Substitutions in a nanobody against a Clostridium starvation-inducible DNA-binding protein

Our target was the starvation-inducible DNA-binding protein from Clostridium: MAKQDSNKLVKELNIFVSNMGILYTKVHNYHWYIEGPGFFQLHKQYEEYYMAVSEDYDLVAERLLIMGYKPLANTNDYLENATLKDRKSEPISTKQSVTDLKADFKHISDQLKKLIDLSEEAGDDVTNDMMISLKTKYDKYIWMLDSYEG

We started from this nanobody, numbered sequentially along its chain: QVQLVESGGGLVQAGGSLRLSCAASGRTDGLFAMGWFRQAQGKEREFVATINLLNDRTYYTNSVKGRFTISRDDATNTVYLQMNSLKPEDTAIYYCAATDTVDSRLFTRLEYMNYWGQGTQVTVSS

Backbone model:
């Protein structure tokens, strides 16, 4: 595998870990601060989402370690390197949270597409398979939220 | 296992410009930052500029802000320092440095740089 192709993949994986660290907190923010119709449904659904996010970024961080690289592992570095933005600690309507979280998942799905391409270029079949599996999951989340909006 | 090779140093008149280059080779894919430190005769080595290799965020010591620009070419693993409006006080040996430290708060800290070049002399005459 070419070092230049591996370098791009490793860097993007660490940006992904950072985005997922931010997203984990951001979904808790939605979980805690939503108000309005659909509260009980979304309160529970968002719990399932942040648990999935937690598992997913552990998987990717451990993949970095298996590849012989250091994953980013503190909140300062997540904020420094993430492309996803955190959210102010304040109330949000259930309707707005669905719109915002759908956008957050689209951001992750777009990054997963980039990671699929980068892992293919690097000839890293294991990472490629992992990124495809994750994109399938996050695309399903986008569809579910889109359907909830109507 | 990472080698850093500087070039571009030399003699220049005050107010002039120089561009330093640092080519990284070896196992560069584990690096998180690269940049420049300098050491004037009789002084301690000091931070000049570094760049975060994940997001291109840049860090500068106050005395060079607005005059120096750090940049990189990811395709060639090369980092550049464009030095404009040079002053005699900028005279020093300039060292390329790189770190595999994962904490971005440490990217300006000399003691956390794992790899160093041999240095290139920059002399600014009045």
């Amino acid at each position: 595998m070419a070092k230049q192709d591996s370098n791009k993949l490793v860097k993007e994986l660490n940006i992904f870990v950072s985005n997922m660290g931010i997203l984990y907190t951001k979904v808790h923010n939605y979980h805690w601060y939503i108000e309005g119709p659909g509260f009980f449904q979304l309160h529970k659904q968002y719990e399932e989402y942040y648990m999935a996010v937690s598992e997913d970024y552990d998987l990717v961080a451990e993949r970095l370690l298996i590849m012989g690289y250091k994953p980013l592992a503190n909140t300062n570095d997540y904020l420094e390197n993430a492309t996803l933005k955190d959210r102010k600690s304040e109330p949000i309507s259930t309707k707005q949270s669905v719109t915002d979280l759908k956008a957050d998942f689209k951001h992750i799905s777009d990054q997963l597409k980039k990671l699929i391409d980068l892992s293919e270029e690097a000839g890293d079949d294991v990472t490629n398979d992992m990124m495809i599996s994750l994109k399938t999951k996050y695309d399903k989340y986008i569809w579910m939220l889109d359907s909830y909006e109507g | 296992q990472v080698q850093l090779v500087e070039s571009g140093g030399g003699l220049v008149q005050a107010g002039g410009s120089l561009r330093l280059s640092c080519a990284a080779s070896g196992r560069t894919d584990g690096l998180f930052a690269m940049g420049w430190f300098r050491q004037a005769q009789g002084k301690e080595r000091e931070f000049v500029a570094t760049i975060n290799l994940l997001n291109d965020r840049t860090y500068y010591t106050n005395s060079v802000k607005g005059r120096f620009t750090i940049s990189r070419d990811d395709a060639t693993n090369t980092v550049y320092l464009q030095m404009n409006s040079l002053k005699p006080e900028d005279t020093a040996i300039y060292y390329c440095a790189a770190t595999d430290t994962v904490d971005s708060r440490l990217f300006t800290r000399l003691e956390y740089m794992n790899y160093w070049g041999q240095g290139t002399q920059v002399t600014v005459s009045s």

No experiment stands behind these structures or binding outcomes; all are computed predictions.

Arg57Gly appeared to have no effect on predicted binding. In the binder's CDR2, Arg57 had rested against the target's Glu80 in a salt bridge, which glycine gave up. That charge pair seemed dispensable, and we kept the starting design.

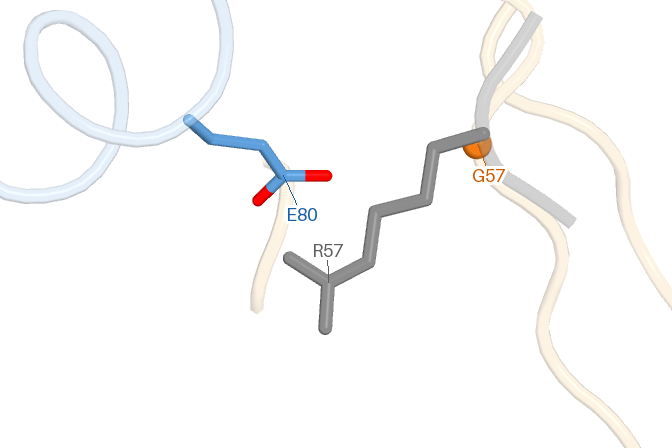
Arg57Gly beside Glu80, with the old side chain in gray, the new in orange and target residues in blue. The close-ups each come from a single predicted structure, whose polar contacts are dashed; the description keeps to bonds found in a majority of the models.

Taken on its own, Gly26Tyr was predicted to be binding-neutral. This CDR1 position went from no stable contact to just grazing the target's Lys3, probably too little to matter. We kept glycine.

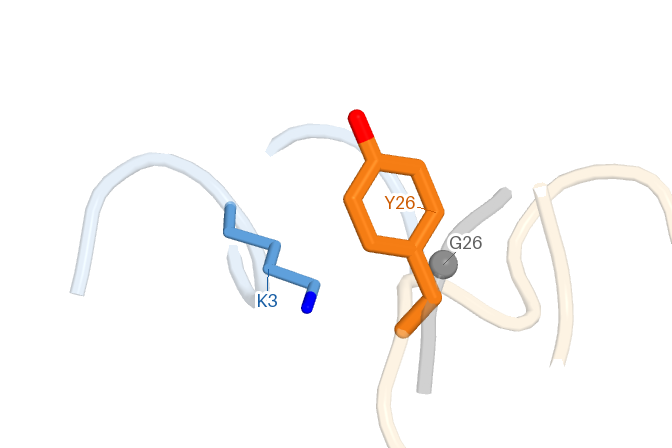
Gly26Tyr near the target's Lys3.

When Thr58Pro was applied, predicted binding went up. Neither residue held a contact with the target, but new hydrogen bonds joined the binder's Gly26 backbone to the target's Lys3, and the binder's Asn52 to the target's Glu80. Proline restricts the backbone and may have helped position CDR2. This became the best design so far.

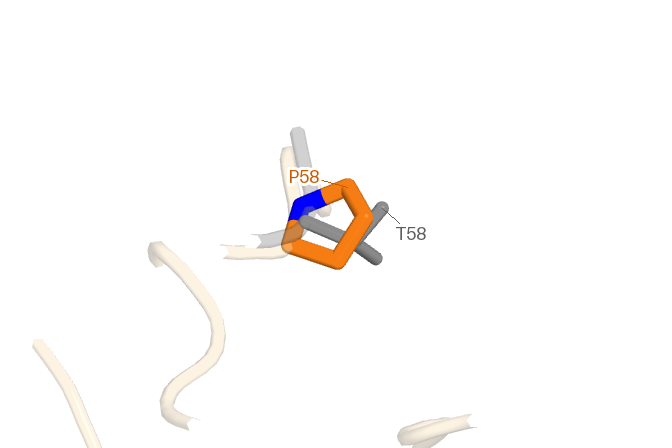
Thr58Pro, with no target residue close enough to draw.

For the Leu54Arg mutant, the modelled interface bound far worse, and no reliable pose emerged. Leu54, in CDR2, had nestled against the target's Leu72 and Asn81. A long, charged side chain presumably suited that partly greasy spot poorly, so leucine stayed.

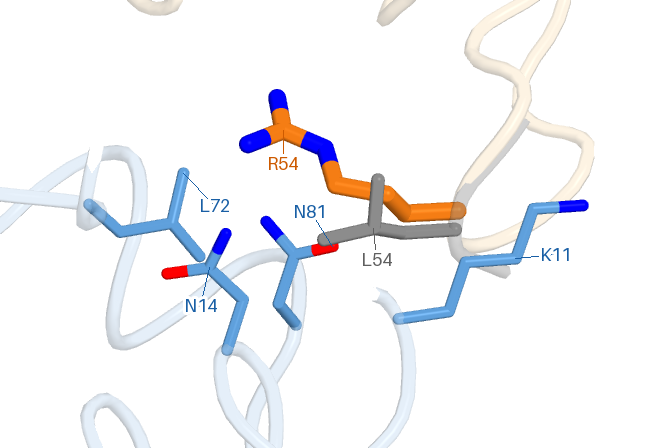
Leu54Arg among the target's Lys11, Asn14, Leu72 and Asn81.

Once Leu53Thr was made, the binder was expected to grip about as tightly as the best design so far. The hydrogen bond from this position to the target's Lys11 used the binder's backbone, so threonine could preserve it. We did not keep the substitution.

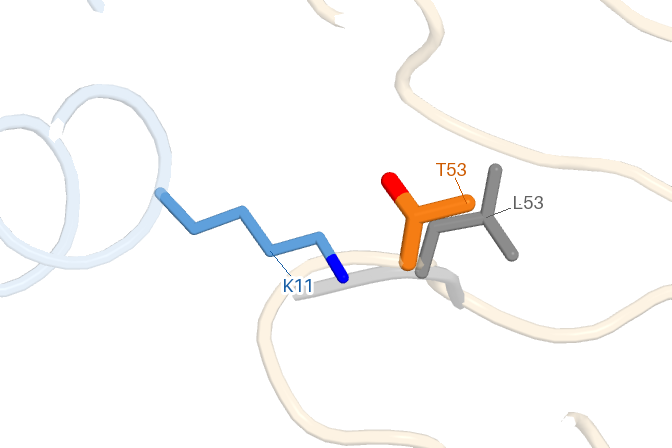
Leu53Thr beside the target's Lys11.

Asp103Leu appeared to impair predicted binding severely. Asp103, in CDR3, had sat near the target's Asp77, another negative charge, yet removing it left no trustworthy pose. The contacts did not explain this; perhaps the aspartate supported the loop's shape. It stayed.

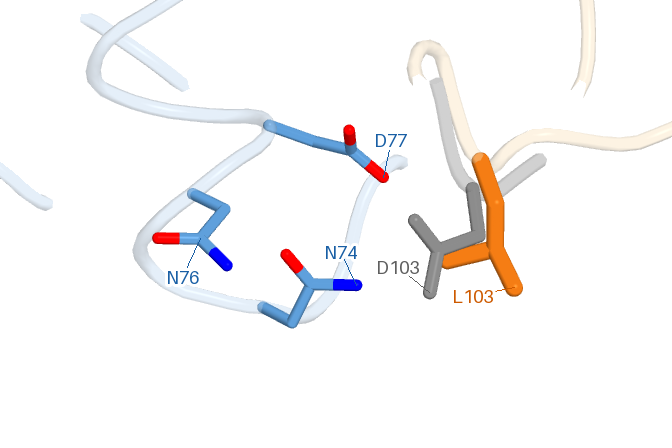
Asp103Leu near the target's Asn74, Asn76 and Asp77.

By itself, Ser104Phe looked binding-neutral in the prediction. In CDR3, serine's side chain had hydrogen-bonded to the target's helical Asn76 and Asp77. Phenylalanine lay across these and Glu80, keeping the backbone bond to Asp77, while hydrogen bonds elsewhere disappeared. Added surface may have offset the polar losses. We retained serine.

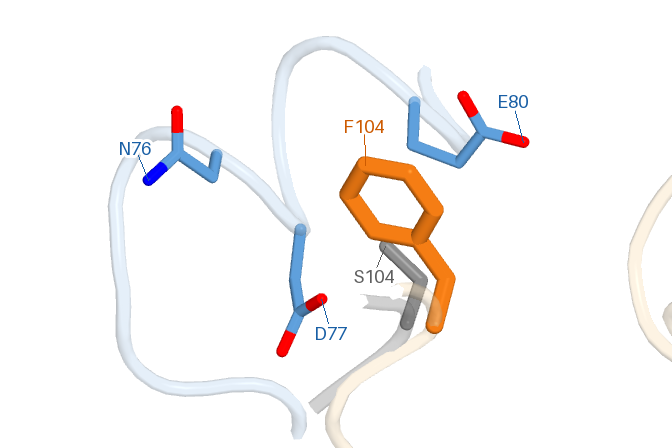
Ser104Phe against the target's Asn76, Asp77 and Glu80.

With Tyr59Leu applied, computed binding stayed flat. Leucine could not replace the CDR2 tyrosine's hydrogen bond to the target's Glu80, although the binder's Arg57 gained one to that glutamate's backbone. The tyrosine seemed inessential, but we left it in place.

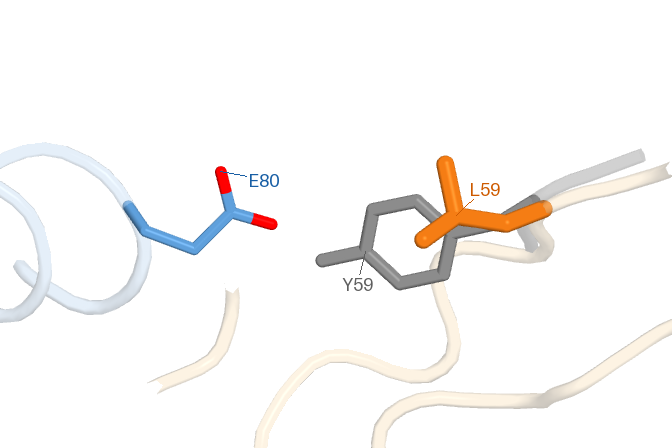
Tyr59Leu near the target's Glu80.

For the Asp29Ala + Arg57Asn mutant, the interface was predicted to bind better. In CDR1, alanine surrendered aspartate's hydrogen bond to the target's Tyr69 but kept touching Tyr69 and Asn7, reached Val10, and made a backbone hydrogen bond to Asn7. A small nonpolar group plausibly suited that patch. Asn57 replaced the salt bridge to the target's Glu80 with a hydrogen bond. We could not divide the credit, and both entered the best design so far.

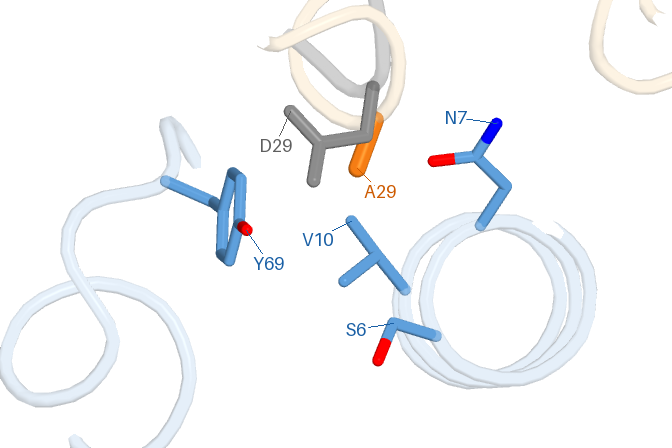
Asp29Ala beside the target's Ser6, Asn7, Val10 and Tyr69.

Once Asn52Ile was made, the modelled grip was far looser, with no dependable pose. This CDR2 asparagine had hydrogen-bonded to the target's Glu80 and Asn81. Isoleucine's side chain cannot do that and probably left those polar groups unsatisfied. We kept asparagine.

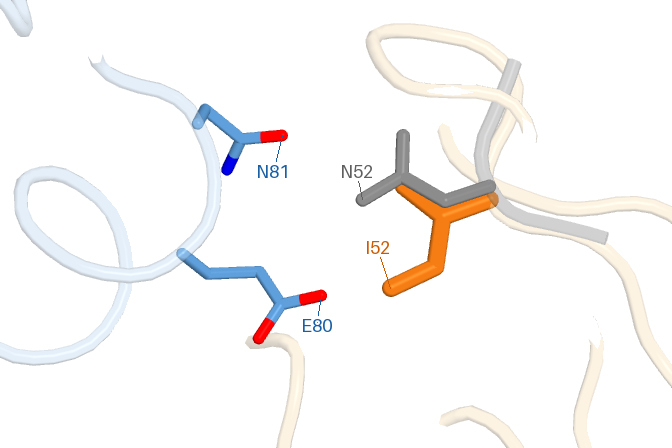
Asn52Ile facing the target's Glu80 and Asn81.

Leu54Tyr appeared to weaken predicted binding greatly. Leucine by then touched the target's Lys11, Ile15 and Asn81. Tyrosine hydrogen-bonded to Asn14 and, through its backbone, to Lys11, but lost Ile15 and Asn81. The binder's Asn52, Asn57 and framework Asn77 also lost hydrogen bonds, suggesting that the bulky ring disturbed the fit. Leucine remained.

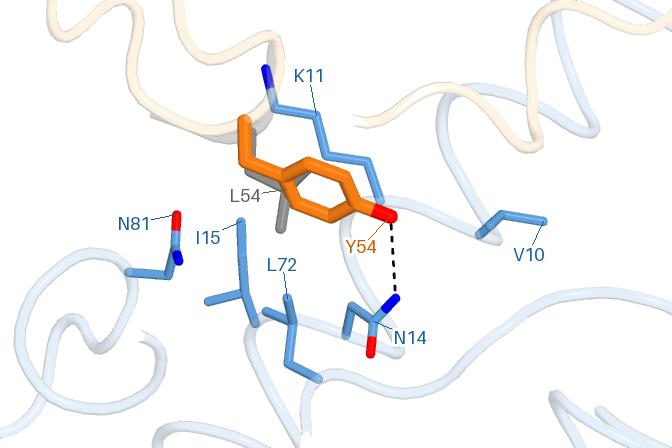
Leu54Tyr among the target's Lys11, Asn14, Ile15, Leu72 and Asn81.

Taken together, Arg27Tyr + Tyr59Arg were predicted to be binding-neutral. Where CDR1's Arg27 had lacked a stable contact, tyrosine leaned on the target's Tyr69 and hydrogen-bonded to the backbone of Gly68. Arg59 lost the hydrogen bond to the target's Glu80 and formed no salt bridge. The effects may have cancelled, or both been small. We kept neither.

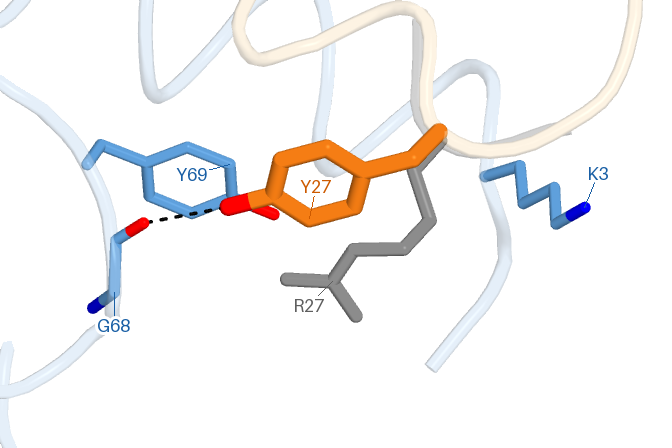
Arg27Tyr near the target's Lys3, Gly68 and Tyr69.

When Val102Pro was applied, predicted binding rose. In CDR3, proline rested against the target's Lys70 as valine had, while the binder's framework Arg72 no longer sat near the like-charged Lys11 of the target. Relieved repulsion or a stiffer loop might account for the gain. This became the best design so far.

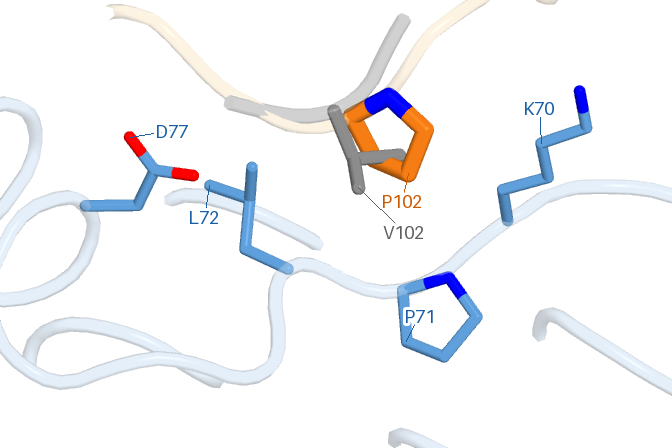
Val102Pro near the target's Lys70, Pro71, Leu72 and Asp77.

For the Arg27His mutant, the modelled interface bound no differently. Arg27 had by now reached the target's Tyr69 and the backbone of Gly68, while the shorter histidine held neither. Those contacts seemed to contribute little. Arginine stayed.

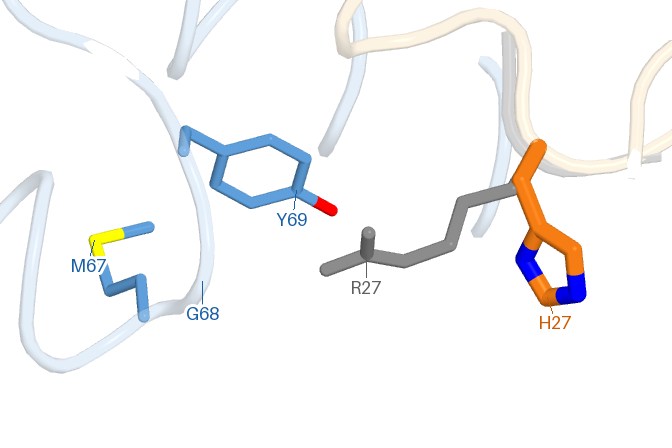
Arg27His near the target's Met67, Gly68 and Tyr69.

Once Asn57Asp was made, the binder was expected to grip more loosely than the best design so far. A hydrogen bond to the target's Glu80 gave way to a negative charge beside it, and the binder's Leu54 lost touch with the target's Ile15. Repulsion probably outweighed the hydrogen bonds gained elsewhere. We kept asparagine.

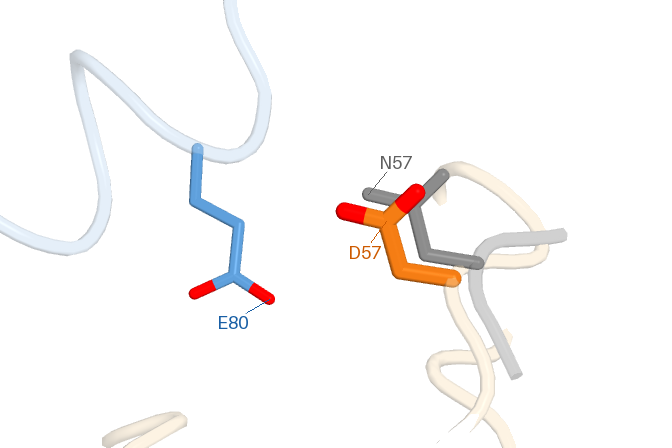
Asn57Asp beside the target's Glu80.

Leu53Phe + Asn57Asp appeared to impair predicted binding severely. Phenylalanine touched the target's Lys11 as leucine had, but the binder's Leu54 lost that contact and its Arg72 again approached the lysine. Asp57 still faced the target's Glu80. Since aspartate alone had cost less, the larger ring seemed to add a penalty in this combination. We discarded both.

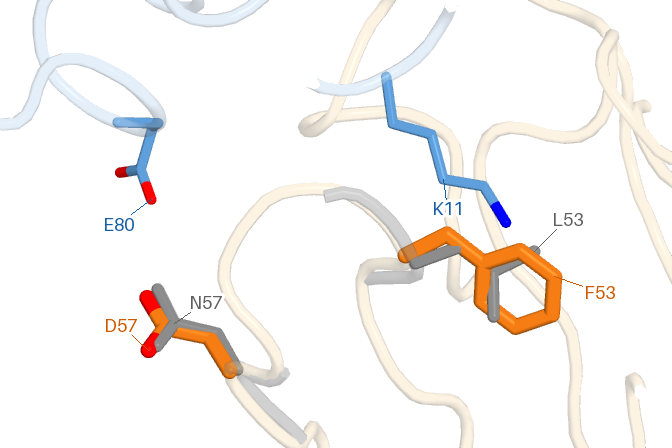
Leu53Phe + Asn57Asp with the target's Lys11 and Glu80.

As a pair, Leu54Val + Asp100Asn were predicted to disfavor binding. The shorter valine kept the target's Ile15 and Asn81 but lost Lys11. In CDR3, neutral Asn100 preserved the backbone hydrogen bond to the target's Lys70 but forfeited the salt bridge. Either loss could have been responsible, and neither substitution was kept.

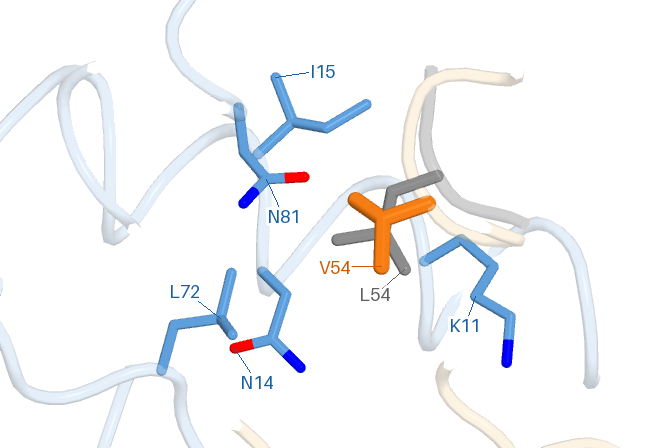
Leu54Val among the target's Lys11, Asn14, Ile15, Leu72 and Asn81.

With Ala29Pro + Asn57Arg applied, computed binding went down. Proline added the target's Ser6 to alanine's contacts with Asn7, Val10 and Tyr69, and arginine restored the salt bridge to Glu80. These richer contacts did not explain the decline. Proline may have strained CDR1, or arginine may have fitted less well than asparagine. We dropped both.

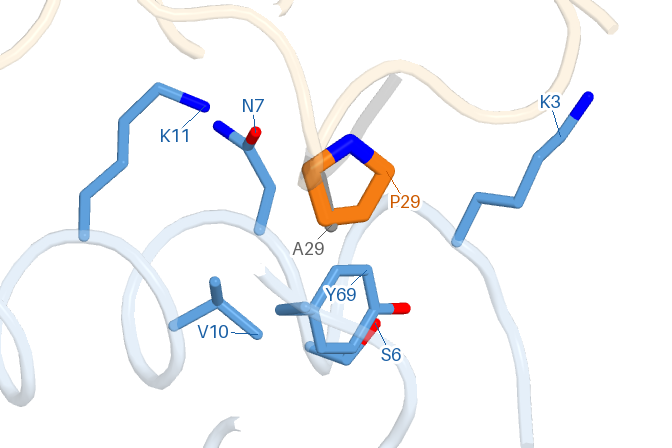
Ala29Pro near the target's Ser6, Asn7, Val10, Lys11 and Tyr69.

The best design overall carried Asp29Ala + Arg57Asn + Thr58Pro + Val102Pro and was predicted to bind far better than the start, with a confidently modelled interface: QVQLVESGGGLVQAGGSLRLSCAASGRTAGLFAMGWFRQAQGKEREFVATINLLNDNPYYTNSVKGRFTISRDDATNTVYLQMNSLKPEDTAIYYCAATDTPDSRLFTRLEYMNYWGQGTQVTVSS

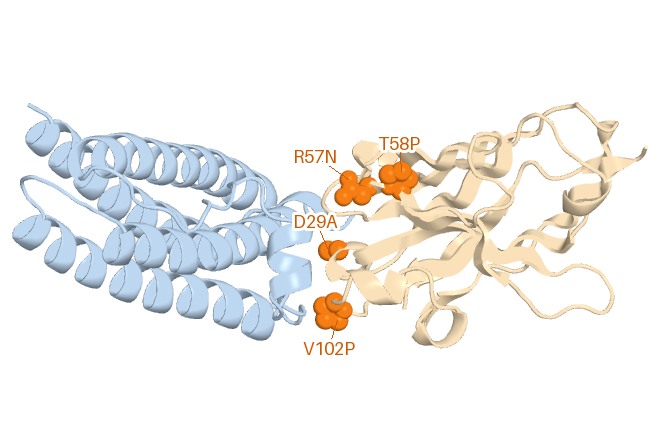
The final complex, with the target pale blue, the binder pale orange and the changed side chains as orange spheres.

So what did this target want? Above all, the predictions favored leucine at binder position 54, against the target's Lys11, Ile15 and Asn81, and asparagine at 52, hydrogen-bonded to Asn81. They favored prolines at binder positions 58 and 102, perhaps for loop shape. As a pair, they favored a small alanine at 29 against the target's Val10 and Tyr69 and a neutral asparagine at 57 facing Glu80. The binder's Asp100 paired with the target's Lys70, though its value was never isolated, and the binder's Phe32 and Asn55 made contacts that went untested.

The predictions argued against charge or aromatic bulk at binder position 54, hydrophobic replacements for Asn52 or Asp103, and a negative charge at 57, especially alongside phenylalanine at 53. Binder positions 26, 27, 59 and 104 tolerated the substitutions tried, and extra contacts alone did not ensure better predicted binding.